Mutations in a minibinder against a Streptomyces response regulator

The target was a response regulator transcription factor from Streptomyces, possibly a single domain of it, with this sequence: MPDMSARERDMARMVALGLSNNDMARTLVISSKTVEAHLTRIFRKAGVRSRVGLVAVMSHPGPDGQ

The starting design was a 91-residue minibinder: SNNLSPEDRRSLRVIKAVFVQIIAALRAGKSAAELRDLVEQVIEVLKEYAHGPVAEKVIKKLEEIAKALKEDPEKGIKLLKELVEEVKAMA

Backbone model:
Amino acid sequence: MPDMSARERDMARMVALGLSNNDMARTLVISSKTVEAHLTRIFRKAGVRSRVGLVAVMSHPGPDGQ
Amino acid sequence: SNNLSPEDRRSLRVIKAVFVQIIAALRAGKSAAELRDLVEQVIEVLKEYAHGPVAEKVIKKLEEIAKALKEDPEKGIKLLKELVEEVKAMA
Repeated sequence: MPDMSARERDMARMVALGLSNNDMARTLVISSKTVEAHLTRIFRKAGVRSRVGLVAVMSHPGPDGQ
Repeated sequence: SNNLSPEDRRSLRVIKAVFVQIIAALRAGKSAAELRDLVEQVIEVLKEYAHGPVAEKVIKKLEEIAKALKEDPEKGIKLLKELVEEVKAMA
């Protein structure tokens, strides 16, 4: 995973566990819009376009770069 | 049936992880259209990240399920739930 904040790492783990945006908003005590903004940034940092893509990368980070 | 190659074991890890998203959508009562969209995303991702006979079998079943979700939503959902249970049972 690229350089991510502690909150972003927690949110990525929540996505992997199947939590919805509303679940994350409740757990983190933030708005759903704030969750969406964080996820957009997380997807960009991880090089993915979706929650499914994020989960796949977390489970199989792909060929070793170097 | 329990003779998984290292490649199939890696693929199964990815498969089980992305299937958590399907399980969550089913529990949330997502519509057949929403489930079909999710299944299509899972197919695309598995074709990129999962390889070998186990992945090929799962992808083929998901393609059949995506078609069923469009043509016969109740049947599609039933087949999806059955595949979820099959994946849970994989070693």

All structures and binding effects described here were predicted by a model, and none was measured in an experiment.

V14E+A17L vs. the starting binder, the first working design: a large advantage in predicted binding to the working design. On binder helix 1, Val14 had rested against target Ala56, Ser59 and His60, while Ala17 grazed target Val55 and Ser59. The mutant could not be placed confidently on the target. A partly buried charge at 14 or added bulk at 17 could have been responsible.

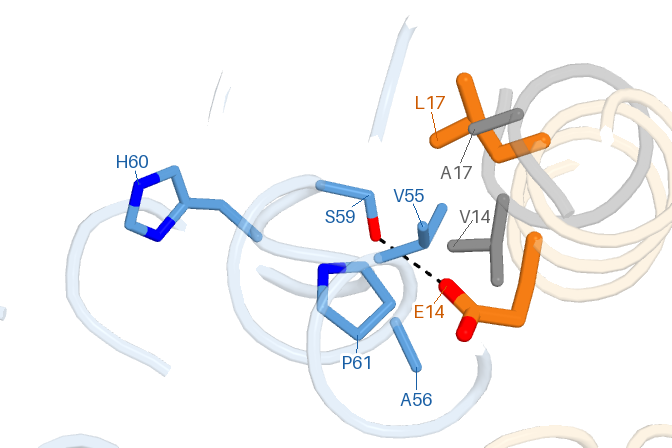
V14E+A17L near target Val55, Ala56, Ser59 and His60, with old side chains gray, new ones orange and target residues blue. In every panel, a dashed line is a polar contact in that particular model; the text follows the consensus of the predictions, so the two can differ.

What R13P+V14K+Q41L did to predicted binding was weaken it severely, leaving no reliable pose. Binder Arg13 and Gln41 had only brushed the target, but lysine replaced the well-packed Val14 with a long, charged chain. Proline, which lacks a backbone amide hydrogen, may also have disrupted helix 1.

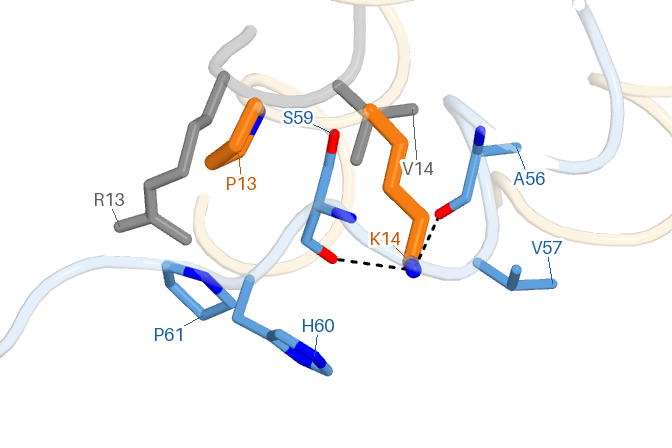
V14K and R13P beside target Ala56, Ser59 and His60.

Given V18I+V20T+Q21W, the model expected greatly diminished binding and found no convincing complex. Binder Val18 had touched target Val52 and Ala56, binder Val20 had met target Leu17, and binder Gln21 had hydrogen-bonded to the backbone of target Val15. Tryptophan may have been too large, although the extra bulk at 18 or the hydroxyl at 20 could also have mattered.

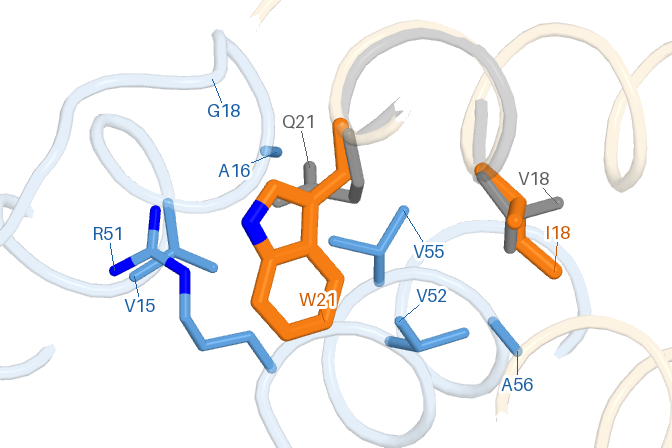
Q21W and V18I, laid onto the earlier pose, with target Val15, Arg51, Val52 and Val55.

In silico, R10V+V18T+Q41E raised affinity, and this mutant became the working design. Binder Val10 lay against target Pro61, where arginine had only skimmed target His60. On binder helix 2, Glu41 turned marginal contacts into a hydrogen bond to target Ser50 and packing against target Val52, consistent with a carboxylate being a good acceptor. Binder Thr18 kept target Val52 but lost Ala56, and binder Ala17 settled onto target Val55. No single mutation could take the credit.

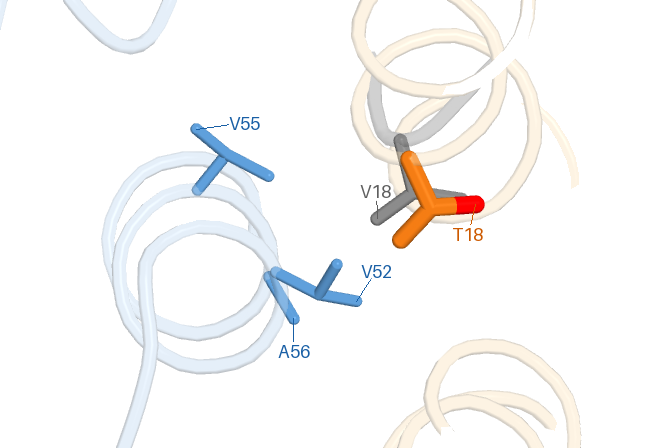
V18T with target Val52, Val55 and Ala56.

E41P amounted to a major downgrade in predicted binding, with no dependable pose. Proline could not reproduce the hydrogen bond from binder Glu41 to target Ser50, and it probably distorted helix 2 where that helix met target Val52.

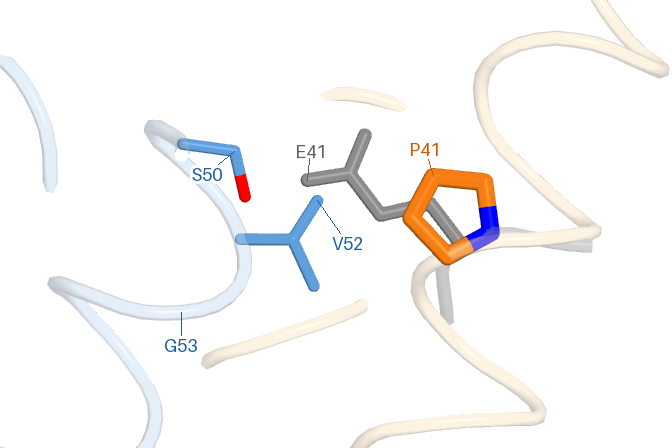
E41P, laid onto the earlier pose, with target Ser50, Val52 and Gly53.

E41D+V42L vs. the working design: predicted binding strongly favored the working design. Binder Glu41 and Val42 had both leaned on target Val52, and the mutant's placement was uncertain. Leucine may have crowded that valine, or the shorter acid may have reached target Ser50 less easily; this pair did not separate the two.

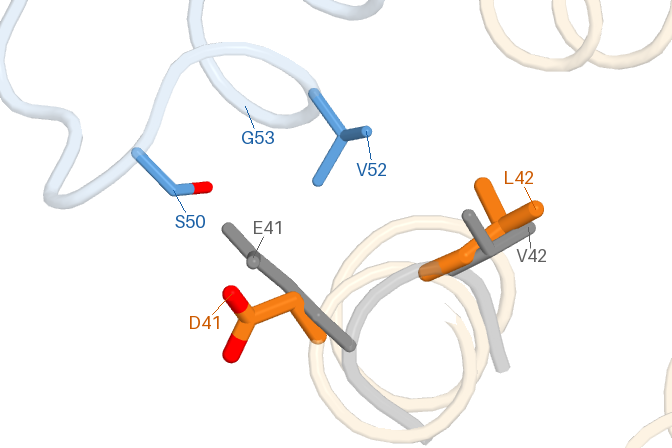
E41D+V42L near target Ser50, Val52 and Gly53.

The computed effect of A17V+Y49E was to weaken binding sharply, despite new contacts. Binder Val17 reached target Ser59 as well as Val55, and binder Glu49 hydrogen-bonded to target His60. Binder Arg13 took over from Val14 in packing against target Ser59. However, binder Tyr49 had covered target Ala56, Val57 and His60, and glutamate gave up Val57. Losing the aromatic ring plausibly cost more than the polar bonds returned, though valine at 17 may have shared the blame.

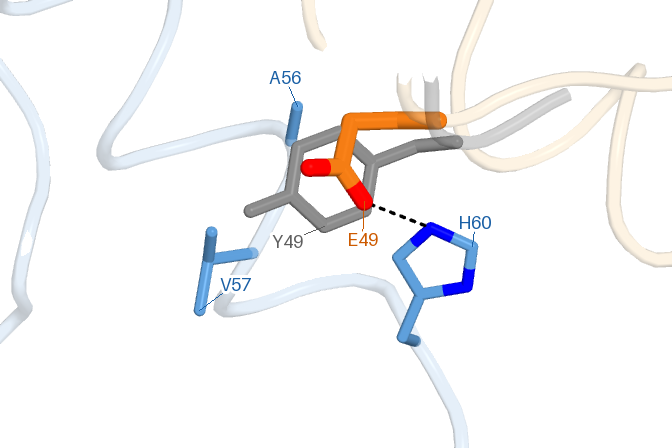
Y49E with target Ala56, Val57 and His60.

Given V20L, the model expected much poorer binding and could not settle on a pose. Binder Val20 had sat against target Leu17. Since leucine is also nonpolar, the problem was probably shape or length, but the contacts did not explain so large a loss.

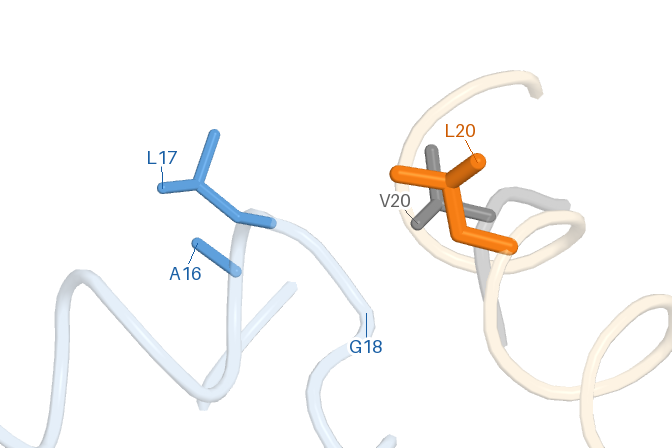
V20L beside target Ala16, Leu17 and Gly18.

In silico, Q21E+E41L lowered affinity steeply, and no credible complex emerged. In the working design, binder Gln21 hydrogen-bonded to target Arg51 and the Val15 backbone while lying against target Val52 and Val55. Glutamate cannot donate to a backbone carbonyl, and its charge may have been costly beside those valines, even with the arginine nearby. Binder Leu41 also had no side-chain acceptor for target Ser50.

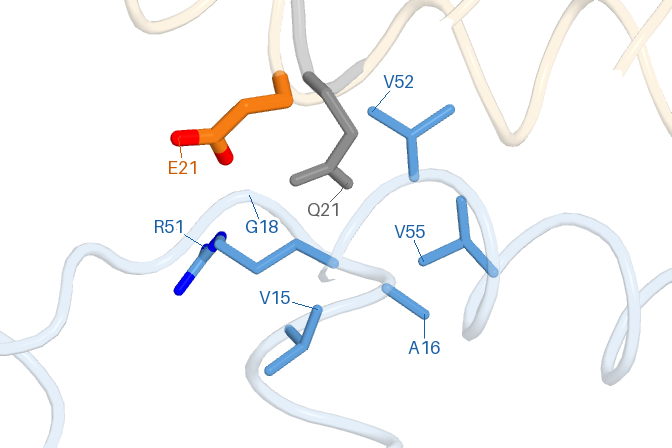
Q21E, laid onto the earlier pose, with target Val15, Arg51, Val52 and Val55.

V14F+A89K was best read as a large downgrade to modelled binding, without a trustworthy pose. Binder Ala89, on helix 4, had no consistent target contact, so suspicion fell mainly on position 14. A phenyl ring may not have fitted where valine met target Ala56 and Ser59.

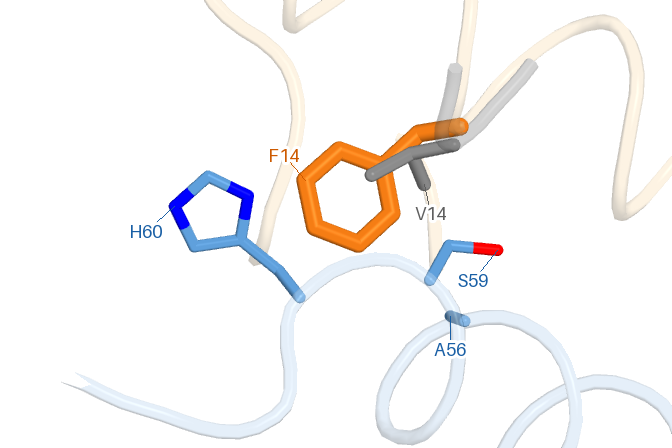
V14F with target Ala56, Ser59 and His60.

A17K+T18M+A24S vs. the working design: a wide advantage in computed binding to the working design. Binder Ala17, Thr18 and Ala24 had contacted target Val55, Val52 and Gly18, respectively, and the mutant lacked a clear pose. All three side chains grew, which may have held helix 1 away from the target.

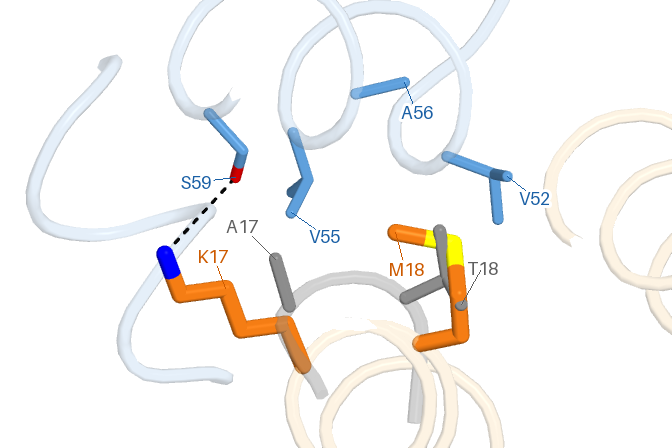
T18M and A17K near target Val52, Val55, Ala56 and Ser59.

What Q21L did to predicted binding was strengthen it, and the mutation was carried forward. Binder Leu21 gave up glutamine's hydrogen bonds to target Val15 and Arg51, and instead nestled against Arg51 while keeping target Val52 and Val55. Binder Val14 lost its contact with target Ser59. The site around position 21 appeared to be mainly hydrophobic, so the hydrogen bonds may not have repaid the cost of taking an amide out of water.

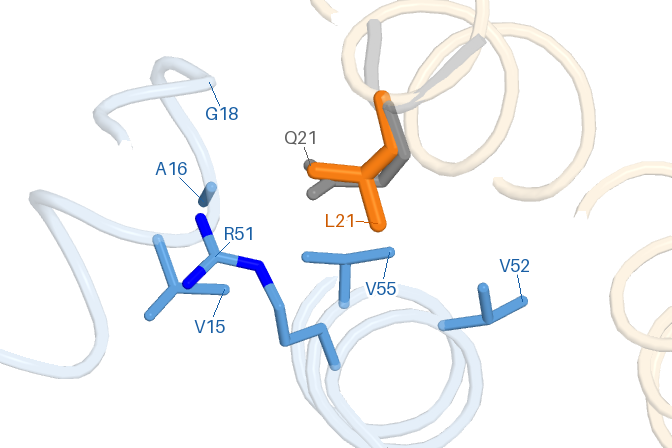
Q21L among target Val15, Arg51, Val52 and Val55.

Given A17Q+L21F+E41D, the model expected far weaker binding and offered no firm placement. Phenylalanine may have overfilled the site that binder Leu21 occupied, and glutamine needed more room than binder Ala17 beside target Val55. Any effect of shortening the acid that faced target Ser50 could not be distinguished.

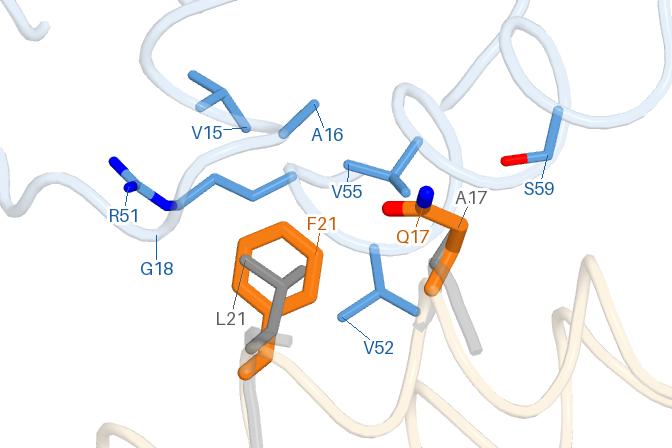
L21F and A17Q with target Arg51, Val52, Val55 and Ser59.

In silico, V14Y+V20A+V42E cut affinity heavily and left the complex unresolved. Each mutation removed a binder valine from the interface. Tyrosine added bulk by target Ala56 and His60, alanine offered less surface to target Leu17, and glutamate put a charge beside target Val52. Any of these could have caused the loss.

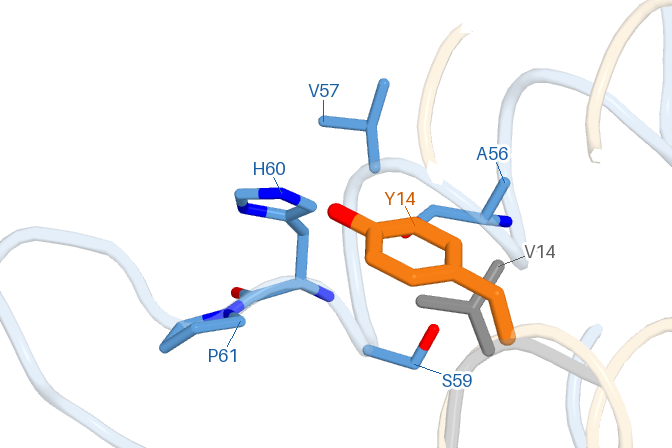
V14Y, laid onto the earlier pose, with target Ala56, Ser59 and His60.

V10R counted as roughly neutral for predicted binding, and the working design kept Val10. Both side chains lay against target Pro61, arginine presumably through the nonpolar part of its chain.

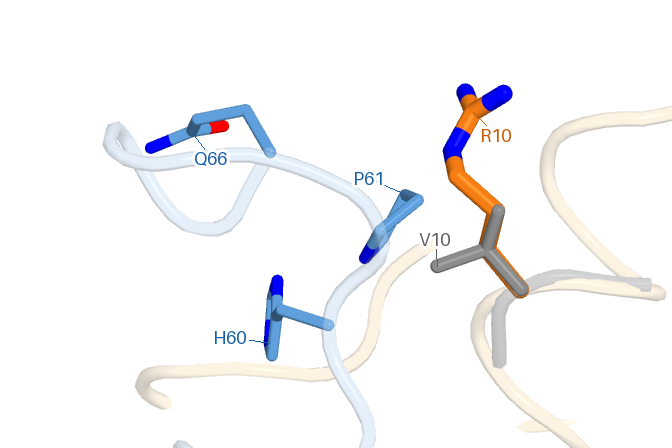
V10R near target His60, Pro61 and Gln66.

V10P vs. the working design: predicted binding favored the working design by a large margin. Binder Pro10 lost the contact with target Pro61 and made no stable replacement. Since valine and arginine both served here, proline's constraint on the helix backbone was a likelier cause than its size.

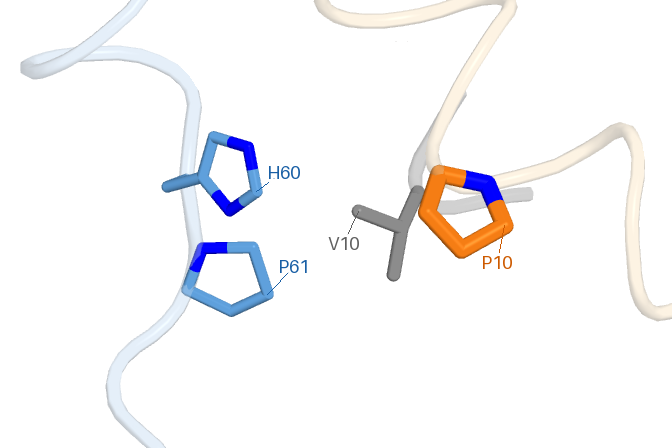
V10P beside target His60 and Pro61.

What V10R+R13K did to modelled binding was leave it about as it was, and neither mutation was kept. Binder Arg10 again met target Pro61. Binder Arg13 had hydrogen-bonded to the backbone of target Ser59, which lysine scarcely reached, so that bond seemed to contribute little.

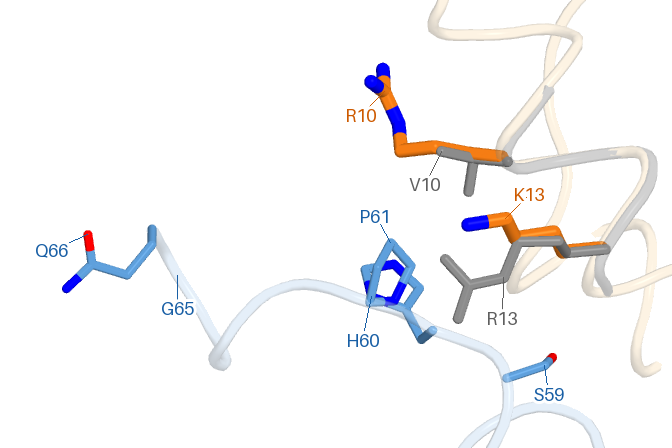
R13K and V10R with target Ser59, His60 and Pro61.

Given A17I, the model expected greatly reduced binding, with no well-defined pose. Binder Ala17 had fitted against target Val55, and the larger, branched isoleucine probably kept the helices apart. This single mutation supported the size limit suggested by the earlier mutants carrying leucine, valine, lysine or glutamine there.

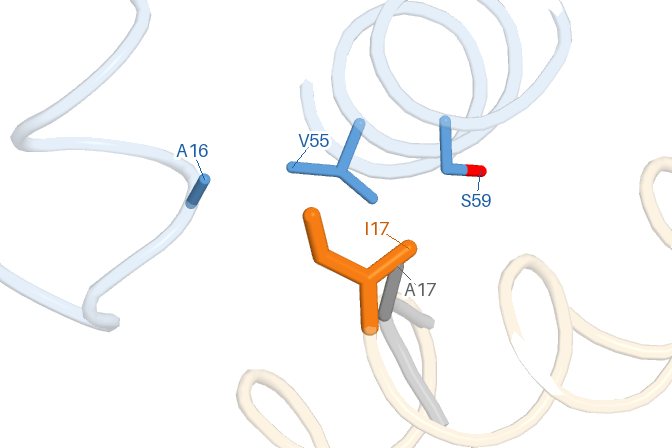
A17I near target Ala16, Val55 and Ser59.

In silico, T18V+E41D raised affinity, and both mutations entered the working design. Binder Val18 contacted target Val52, Val55 and Ala56, where threonine had reached only Val52; a methyl in place of a hydroxyl plausibly suited this nonpolar patch. Binder Asp41 kept the hydrogen bond to target Ser50 and the contact with Val52, while binder Ala17 lost its packing against target Val55. The two mutations were not tested separately, but aspartate's presence here suggested that its partners explained the earlier losses with E41D.

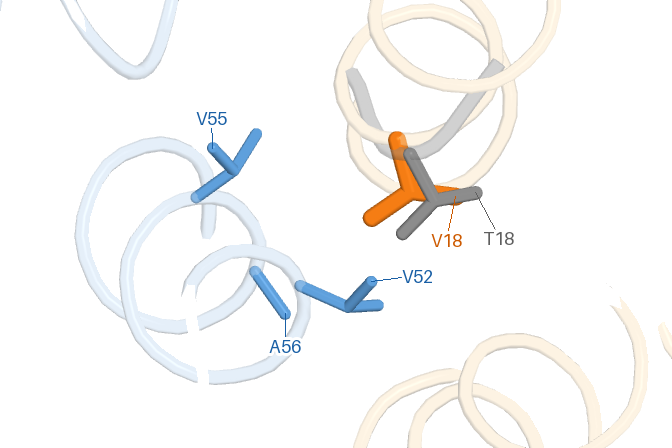
T18V with target Val52, Val55 and Ala56.

This last mutant was the best design overall, with far better predicted binding than the start and a confidently modelled interface. It carried R10V+Q21L+Q41D relative to the starting sequence: SNNLSPEDRVSLRVIKAVFVLIIAALRAGKSAAELRDLVEDVIEVLKEYAHGPVAEKVIKKLEEIAKALKEDPEKGIKLLKELVEEVKAMA

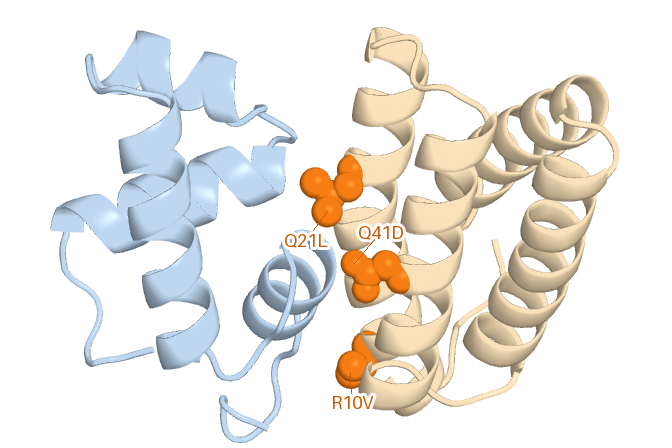
The final complex, with the target pale blue, the binder pale orange and the side chains that differ from the start as orange spheres.

The predictions favored a binder that covered target Val52, Val55 and Ala56 with modestly sized nonpolar side chains. Binder Val18 and Leu21 did this from helix 1, and Val42 and Val45 closed around target Val52 from helix 2. Leu21 was the only gain isolated by a single mutation. Around this center, binder Val14 met target Ala56 and His60, binder Val20 and Ala24 met target Leu17 and Gly18, and the aromatic binder Tyr49 covered target Ala56, Val57 and His60.

The favored polar contacts came from helix 2: an acid at binder position 41 hydrogen-bonded to target Ser50, and binder Glu44, which was never varied, formed a salt bridge with target Arg49. Near target Ser59 and Pro61 there was more freedom, with valine or arginine tolerated at binder position 10 and arginine or lysine at 13. The predictions argued against proline in the contacting helices, anything larger than alanine at 17, and leucine at 20. Less certainly, because the evidence came from combined mutations, they also disfavored charged or aromatic residues at 14, aromatics or glutamate at 21, leucine or glutamate at 42, and glutamate in place of Tyr49.